The surface to be covered here is a mostly greasy patch with charged residues around its edge, formed by helices and the loops between them. It belongs to a hydrogenase maturation protease from Actinomycetota, and the sequence shown may be only one domain of that protein. Enzymes of this family trim a hydrogenase subunit as the hydrogenase matures.

What makes a small protein sit well on such a patch? We follow a 68-residue minibinder of three helices, replacing a few residues at a time. Every structure and every outcome here is computed, not measured: a structure prediction model scores each interface, and the effect on binding is read from that. Whether any of these designs really binds is unknown.

The target: MDVIVAGVGNLLRGDDGFGVLVAQYLEQDEPPPGVRVLDIGIGGIHLVQELLRPVDVLIVVDAVELERPPGTVLVIRPAITDVTVMPLAQRHDELADMHYATPERAFMLAHGLGVLPPVTWLVGCQPGAESDRPGEDLSPEVRAAIGSAAAEVRRLVTEAGVSWTAG
The starting binder: MKTIEELLEEMIEAFEEFGISREDAEKLVSKFKEKSGLSVEAAEYVRDLIQEMAEEYLEELAEAEEER

A model of the two together, with the target as the first chain:
């Protein structure tokens, strides 16, 4: 059983650093054998490079708009559009959307290349209303959510058959 | 109108803009070929997606350097 846990986001843009900080937190929690915790950072394309070596489970952690109160953590099976069979008109609309979130593009690319693991999860946290500012500080609600997101990651890994308990 | 070979090379070049080695980029393109065959339409979309992601990545890196 091989698992990748990937922290995504920009540490220099407020709450957008959440996924990377959760990955750093989990790395200190001594990941069990078979689990790799990766600080992917910005540009989820490097995640796709890591998927060249097949894994059974991918868990991405990121701050995403969930339409929930700030700091809410949800575990999501992402809906991934298969770009290789997408109608041409829809394809142009997708490319024109400059606000398309990094994890969705990374999932779409990995799927289009045929490297997306069969089990893929997003552990998303709702950012605060003014979270997209320059700076490294998380909003209080999002900072308080690091432990909860880490617990969800450990639970998903354990459900996949690799025991991981907080030390 | 581009050939499939030209589109695959453009994918490799776009991966290299992220700093991905040509060897790994070629492996990723090989995985694409296994999934999609040699569909020009699929290759165009995947090439475009890689290029858009590379452009955003480079823009975010440039912004981070200006803020330091």
């Amino acid at each position: 059983m091989d698992v990748i846990v990937a922290g995504v986001g920009n540490l220099l843009r407020g709450d957008d650093g959440f996924g990377v900080l959760v990955a750093q937190y989990l790395e200190q929690d001594e990941p069990p054998p078979g689990v790799r915790v990766l600080d992917i950072g910005i540009g989820g394309i490097h995640l796709v490079q890591e998927l060249l070596r097949p894994v059974d489970v991918l868990i991405v952690v990121d701050a995403v708009e969930l339409e929930r109160p700030p700091g809410t953590v949800l575990v999501i099976r992402p809906a991934i559009t298969d770009v290789t069979v997408m109608p041409l008109a829809q394809r142009h609309d997708e490319l024109a959307d400059m606000h398309y979130a990094t994890p969705e593009r990374a999932f779409m690319l990995a799927h289009g290349l045929g490297v997306l693991p069969p089990v893929t999860w997003l552990v998303g946290c709702q950012p605060g209303a003014e979270s997209d500012r320059p700076g490294e500080d998380l909003s209080p609600e999002v900072r308080a959510a690091i432990g909860s997101a880490a617990a969800e990651v450990r639970r998903l890994v354990t459900e996949a058959g690799v025991s991981w308990t907080a030390g | 109108m581009k050939t499939i070979e030209e589109l695959l090379e453009e994918m490799i070049e776009a991966f290299e803009e992220f700093g991905i080695s040509r060897e790994d980029a070629e492996k990723l393109v090989s995985k694409f070929k296994e999934k999609s065959g040699l569909s020009v339409e699929a290759a165009e979309y995947v090439r475009d997606l890689i290029q858009e992601m590379a452009e955003e990545y480079l823009e975010e890196l440039a912004e981070a350097e200006e803020e330091r």

How does the starting binder sit, according to the model? Its first helix places F15 and F18 on the target's I45. Its second sets L28 against the target's V48 and L52. Its long third helix lays L49 and M53 over the target's M108, L109 and I45, while acids along it pair with the target's arginines: E44 with R91, E56 with R105, E67 with R13. This is our first reference; whenever a variant is predicted to do better, it becomes the new one.

Let us estimate, then, whether I20L+Y45G improves, impairs or maintains binding. The prediction is that it improves it, so both replacements carry forward. In the loop after helix 1, I20 packs on the target's Q49, and L20 reaches I45 as well. On helix 3, Y45 packs on V83, M86 and R91, whereas G45 hardly meets the target. Perhaps the leucine's gain outweighs the lost ring, but the two changes arrive together and neither can claim the credit.

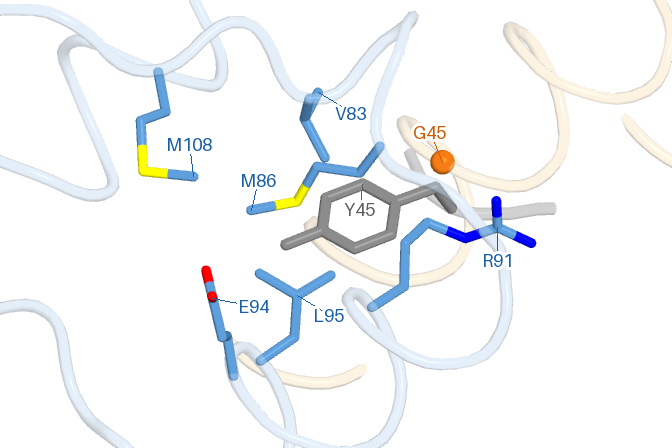
Y45G beside target residues V83, M86, R91, E94, L95 and M108, with the old side chain gray, the new one orange and the target blue. The close-ups each come from a single predicted structure, whose polar contacts are dashed; only those that persist from model to model count as bonds in the text.

Is the K27Y+L28Q variant worth pursuing for binding? No, it is predicted to bind far worse, and the reference stays. Both residues are on helix 2. Y27 still rests on the target's L52, as K27 does. L28 packs on V48, L52 and L113; Q28 keeps only L52 and adds Q49. A likely reason is that a polar side chain suits this greasy pocket poorly, though the pair is not separated.

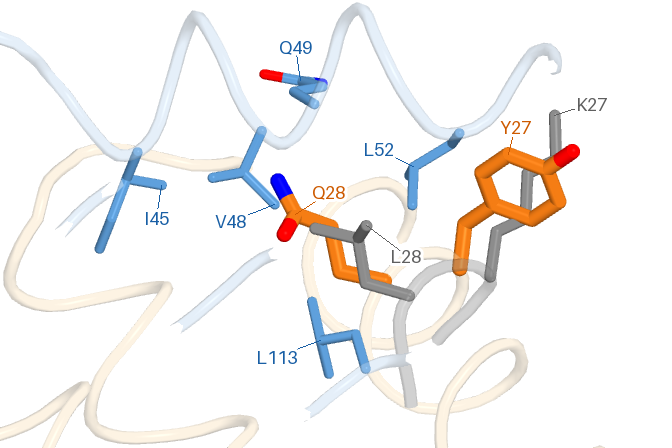
K27Y and L28Q beside target residues I45, V48, Q49, L52 and L113.

Briefly, what of L28V+A42S and binding? The model expects it to be impaired, so the reference is unchanged. V28 is still greasy but shorter, and it holds only the target's L52, letting go of V48 and L113. On helix 3, S42 packs on T84 just as A42 does. Nearby, the binder's D24 loses its hydrogen bond to Q49. The smaller side chain probably fills the pocket less well, although the serine may contribute too.

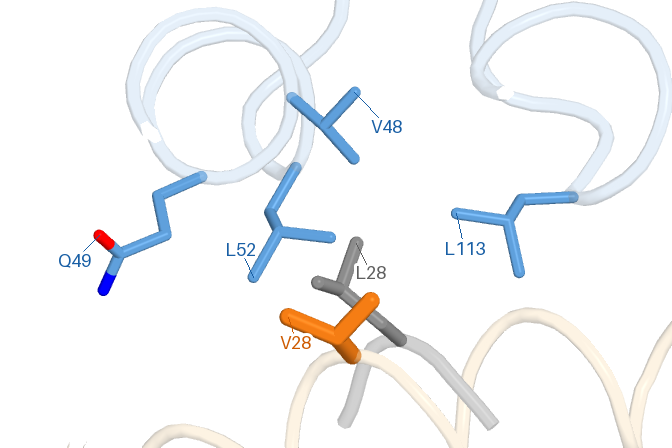
L28V beside target residues V48, Q49, L52 and L113.

Does K35N+G45L+E60F improve, impair or maintain binding? It likely impairs it, by the model's estimate, and none of the three is kept. That may surprise you, because contacts are added: L45 packs on the target's V83, R91 and L95, and F60 on N10, L12 and I42. In the loop before helix 3, N35 keeps K35's hydrogen bonds to the backbone of H111 and G112. But the binder's E44 loses its salt bridge with R91, and that lost pairing of charges may cost more than the new packing brings.

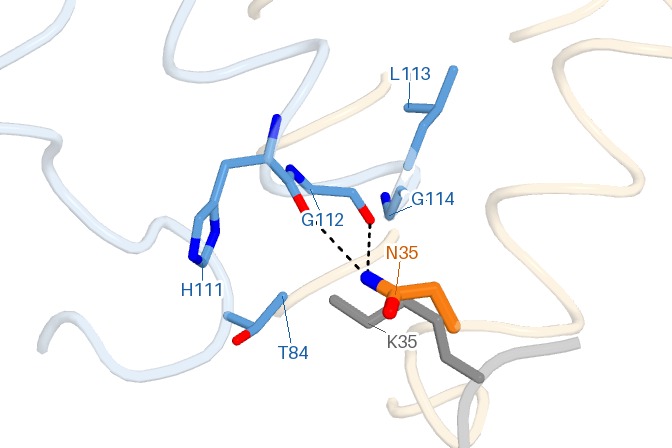
K35N beside target residues T84, H111, G112, L113 and G114.

Is F15K+L20Q+A42S worth pursuing for binding? No, the prediction is far worse binding, and we return to the reference. There, F15 packs on the target's I45, L20 on I45 and Q49, and A42 on T84. For the variant, the model cannot settle on a trustworthy placement, so there are no new contacts to read. Putting a charge and a polar group where two greasy side chains meet I45 is a plausible cause, but the three replacements are not tested apart.

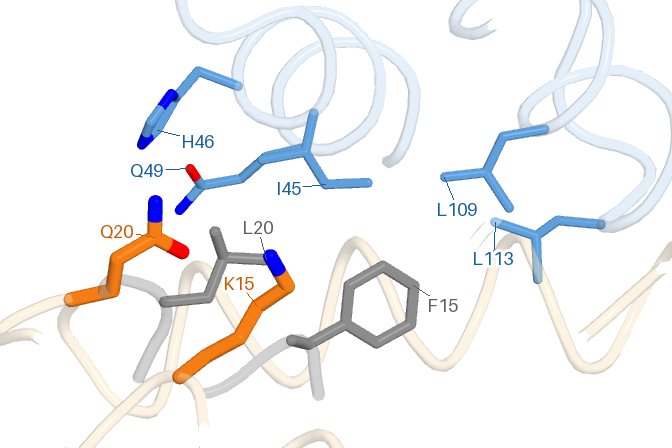
F15K and L20Q, laid onto the earlier design's pose, beside target residues I45, H46, Q49, L109 and L113.

Briefly, F18H+I50A+A64I and binding? Predicted to improve it, so all three join the reference. At the end of helix 1, F18 packs on the target's I45; H18 packs on G43, I45 and H46 and also hydrogen-bonds to the backbone of I45. On helix 3, A50 gives up most of I50's packing on L109, while I64 settles on N10 and L12, where A64 makes only slight contact. Histidine can both pack and hydrogen-bond, which may help here, but the gain belongs to the trio.

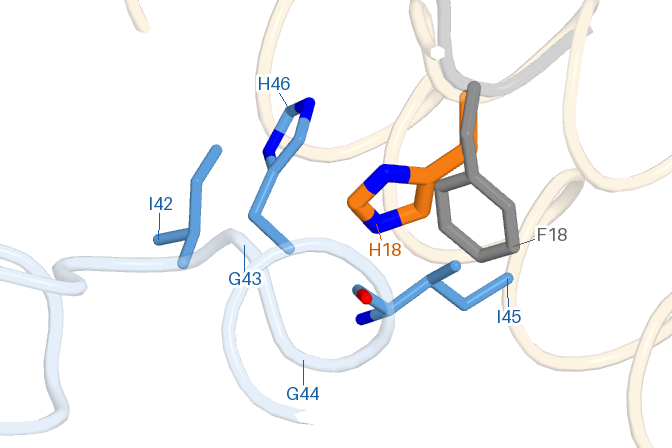
F18H beside target residues I42, G43, G44, I45 and H46.

Now estimate the effect of D24N+V46Q+D48Y: better, worse or unchanged? Likely worse, the model says, and the reference holds. N24 keeps D24's contacts with the target's Q49. On helix 3, Q46 trades V46's packing on L113 for V83 and T84, and gains a hydrogen bond to the backbone of L109. Y48 packs on L95, but D48's salt bridge with R91 is gone. Losing an acid beside that arginine may be what hurts, though this variant cannot prove it.

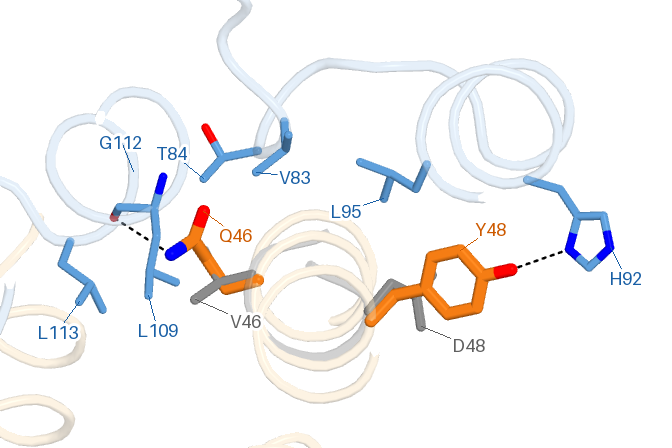
V46Q and D48Y beside target residues V83, T84, H92, L95, L109, G112 and L113.

Is I4V+L8F+E60K worth pursuing for binding? Not on this prediction, which is about the same as before, so nothing is carried forward. Positions 4 and 8, on helix 1, have no steady contact with the target before or after. On helix 3, K60 still packs on the target's I42, as E60 does, and adds a hydrogen bond to T102. Elsewhere, K35 loses its hydrogen bond to the backbone of G112, so the gain and the loss may offset each other.

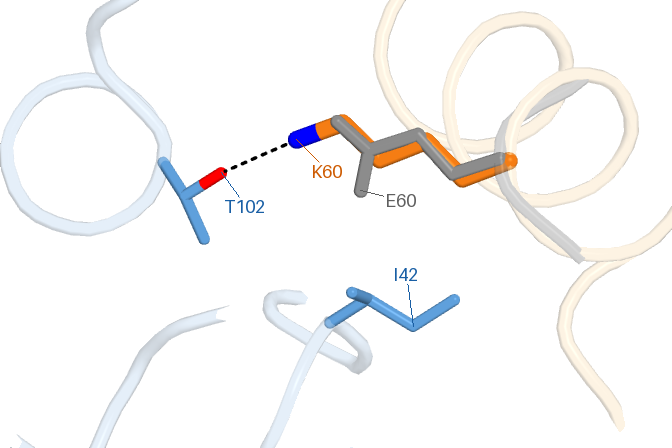
E60K beside target residues I42 and T102.

In brief, D24F+K35R+E63Q and binding? No real effect is predicted, and the reference stays. On helix 2, F24 swaps D24's hydrogen bond to the target's Q49 for packing on L52. R35 keeps the hydrogen bond to the backbone of G112 and spreads onto T84, L113 and G114. Q63, on helix 3, has no charge to pair with R13, so that salt bridge goes. The exchanges may simply balance.

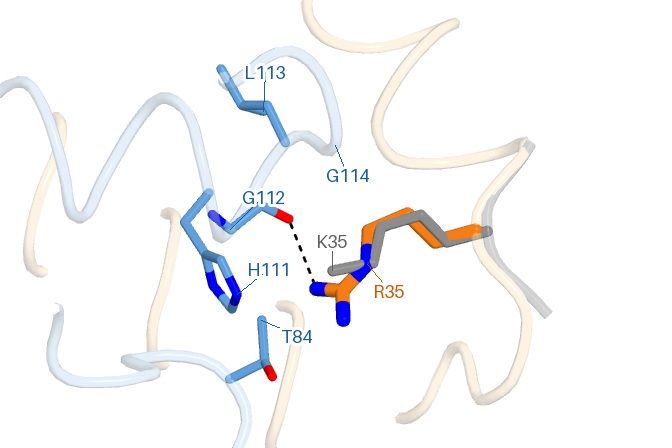
K35R beside target residues T84, H111, G112, L113 and G114.

What would you estimate for E60K+R68Q: improved, impaired or maintained binding? Likely maintained, according to the model, and the reference does not change. K60 again packs on the target's I42 and hydrogen-bonds to T102. At the binder's tail, R68 has no steady contact, while Q68 packs on L12. Against this, E63 loses its salt bridge with R13. Small gains at the edge may be paid for by that lost charge pair.

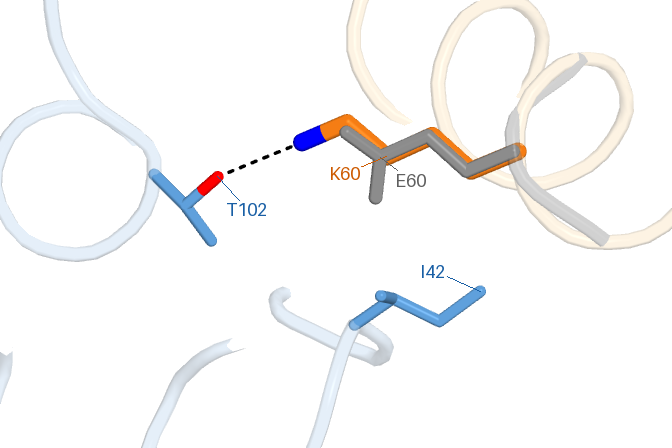
E60K, here made together with R68Q, beside target residues I42 and T102.

Is the K27E+Y57D+E67M variant worth pursuing? No, it is predicted to bind worse, and all three are dropped. E27 still touches the target's L52. On helix 3, Y57 packs on I42 and G43, where D57 makes only faint contact. M67 exchanges E67's salt bridge with R13 for packing on L12, R13 and P134. The loss of the aromatic ring at 57 is one likely cost; the lost salt bridge is another, and the two cannot be told apart.

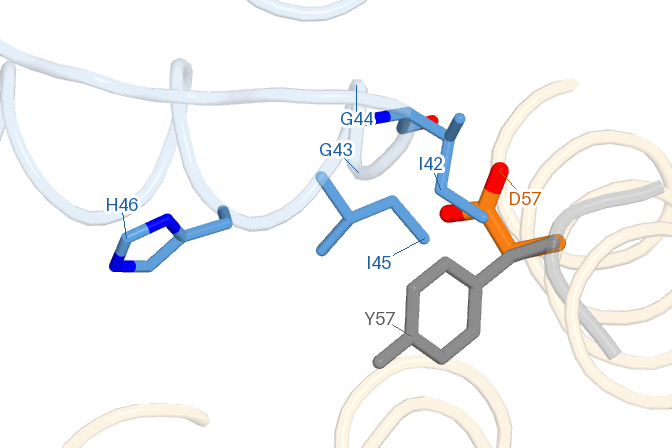
Y57D beside target residues I42, G43, G44, I45 and H46.

Briefly, what about F15N+G19F+L20I and binding? Strongly impaired, by prediction, so the reference remains. F15 packs on the target's I45, L109 and L113; N15 only grazes I45. F19 does gain packing on I45 and a hydrogen bond from its own backbone to H46, and I20 keeps I45 and Q49 but drops H46. Meanwhile H18 loses its hydrogen bond to the backbone of I45. Small, polar asparagine is probably a poor stand-in for a large greasy ring, though it does not act alone.

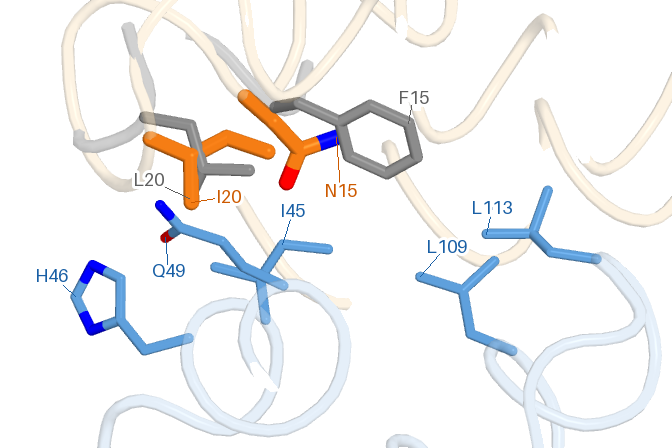
F15N and L20I beside target residues I45, H46, Q49, L109 and L113.

Does E41L+L49Q+E67Y improve, impair or maintain binding? It likely impairs it, and by a large margin in the model's view; the reference survives. All three residues are on helix 3. L49 packs on the target's V83, L95, R105, M108 and L109, and E67 pairs with R13. In the variant, none of the three positions keeps a steady contact. Polar glutamine in so greasy a spot is a reasonable suspect, but the whole set changes at once.

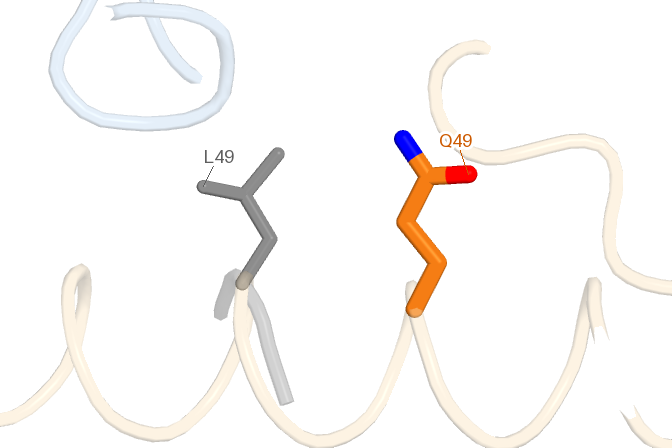
L49Q, with the old binder laid onto the new pose and no target residue close enough to be drawn.

Is A42S+A50P worth pursuing for binding? No, far worse binding is predicted, and the reference stays put. In it, A42 packs on the target's T84 and A50 lies lightly against I45 and L109. The model offers no dependable placement for the variant, so its contacts tell us nothing. Proline tends to disrupt a helix, and position 50 is in the middle of one, which is the likelier trouble, though S42 is not cleared.

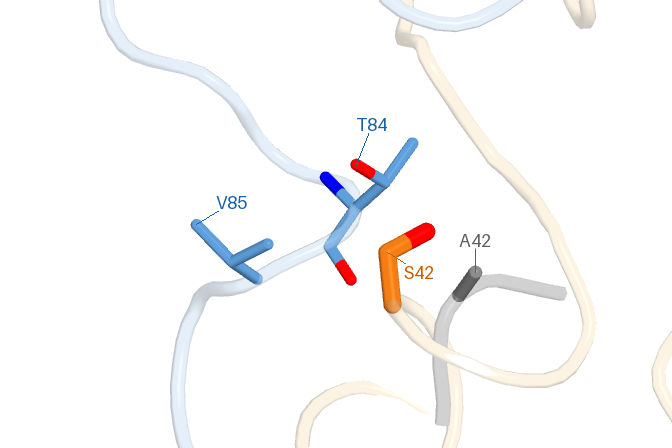
A42S, laid onto the earlier design's pose, beside target residues T84 and V85.

V40K+E60K and binding? No effect to speak of, says the prediction, and the reference is kept. Position 40, at the start of helix 3, has no steady contact with the target as valine or as lysine. K60 once more packs on I42 and adds a hydrogen bond to T102. One polar contact at the rim may simply be worth little.

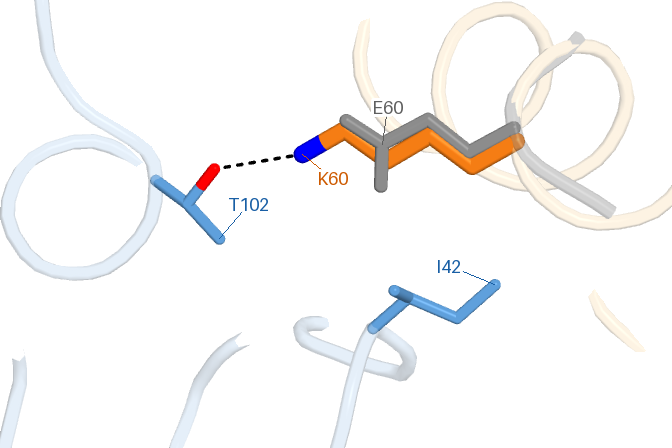
E60K, here made together with V40K, beside target residues I42 and T102.

Estimate next whether H18V+L28T+V46Q improves, impairs or maintains binding. It likely impairs it, with a large predicted drop, and the reference is retained. The binder now sits differently on the target. V18 leaves G43, I45 and H46 for Q49, T28 gives up its packing for a hydrogen bond to the backbone of L52, and Q46 has only a hydrogen bond to the backbone of G112. Valine cannot supply histidine's side-chain hydrogen bond, and two greasy anchors turn polar; any of these may shift the pose.

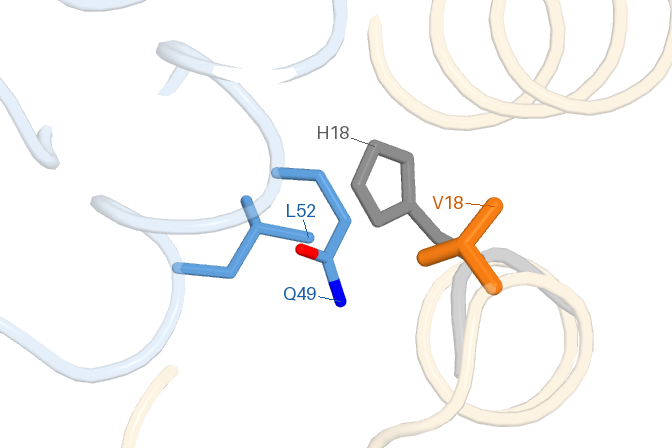
H18V, with the old binder laid onto the new pose, beside target residues Q49 and L52.

Would you pursue G45W+M53Q+E63Y for binding? No, the model expects it to bind far worse, so the reference stands. W45 makes many contacts, packing on the target's V83, M86, Q90, R91, E94 and L95. Q53 keeps I45, R105 and L109 but loses G44 and A106, and Y63 replaces a salt bridge with R13 by packing on L12 and R13. Polar glutamine in place of greasy methionine may weaken the center, but the contacts alone do not explain so large a fall.

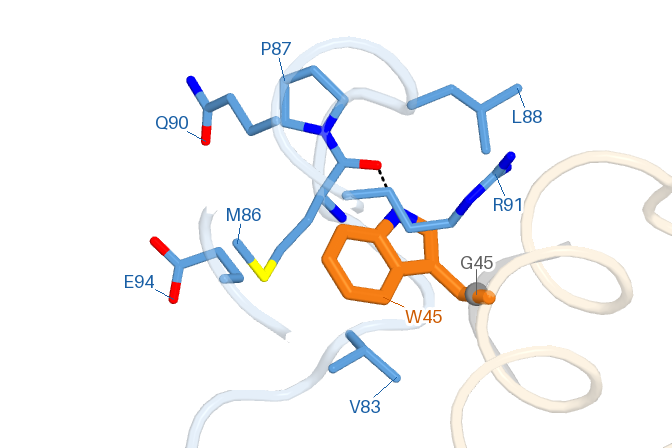
G45W beside target residues V83, M86, P87, L88, Q90, R91 and E94.

Briefly, V46A+A50V and binding? Impaired, and heavily, by the model's reckoning; neither replacement is adopted. V46 packs on the target's G112 and L113, while the smaller A46 barely reaches V83. V50 gains packing on L109, yet F15 loses L113 and H18 loses its hydrogen bond to the backbone of I45. The lost bulk at 46 may matter, as may the added bulk at 50, and the two are not separated.

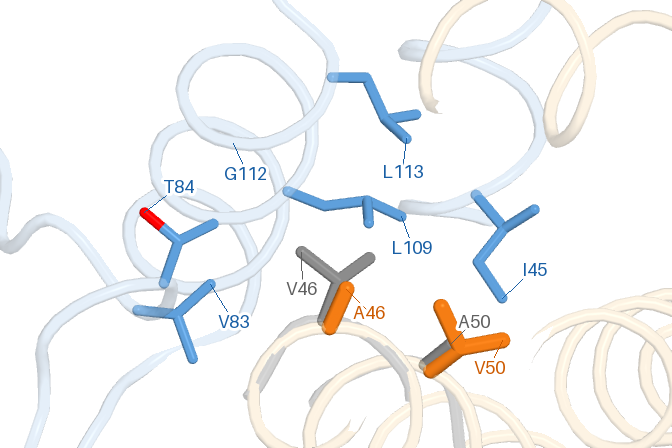
V46A and A50V beside target residues I45, V83, T84, L109, G112 and L113.

So which design is the overall best? It is the reference that carries I20L, Y45G, F18H, I50A and A64I, predicted to bind far better than the starting binder.

The best design: MKTIEELLEEMIEAFEEHGLSREDAEKLVSKFKEKSGLSVEAAEGVRDLAQEMAEEYLEELAEIEEER

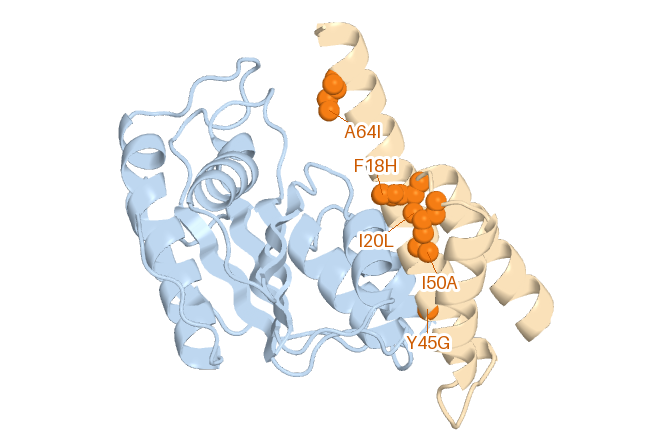
The whole final complex, with the target pale blue, the binder pale orange and the side chains that differ from the start shown as orange spheres.

What, then, does this target want from a binder? The predictions favor a greasy core: F15, L20, L28, V46, L49 and M53, set against the target's I45, V48, L52, L95, L109 and L113. Polar or charged replacements at these positions appear only in variants predicted to do worse, and so do the shorter V28 and A46. These always come in company, so the pattern is suggestive, not proven.

At 18, histidine looks well suited, packing and hydrogen-bonding at I45; at 57, an aromatic ring is favored over an acid. Position 45 seems content with glycine, since leucine and tryptophan add contacts there without a predicted benefit. Position 50 is best kept as a small alanine, and proline is best avoided there. Isoleucine at 64 is a reasonable choice beside N10 and L12, though its own share of the gain is unknown.

Around the rim, acids suit the target's arginines: E44 and D48 facing R91, E56 facing R105, E63 and E67 facing R13. The pairing with R91 looks the more valuable to protect, while losing E63's is tolerated in some variants. Position 60 accepts lysine and position 35 accepts arginine with little predicted change. The advice the predictions favor is to fill the greasy center snugly, keep acids by the arginines, and not to mistake more contacts for better binding.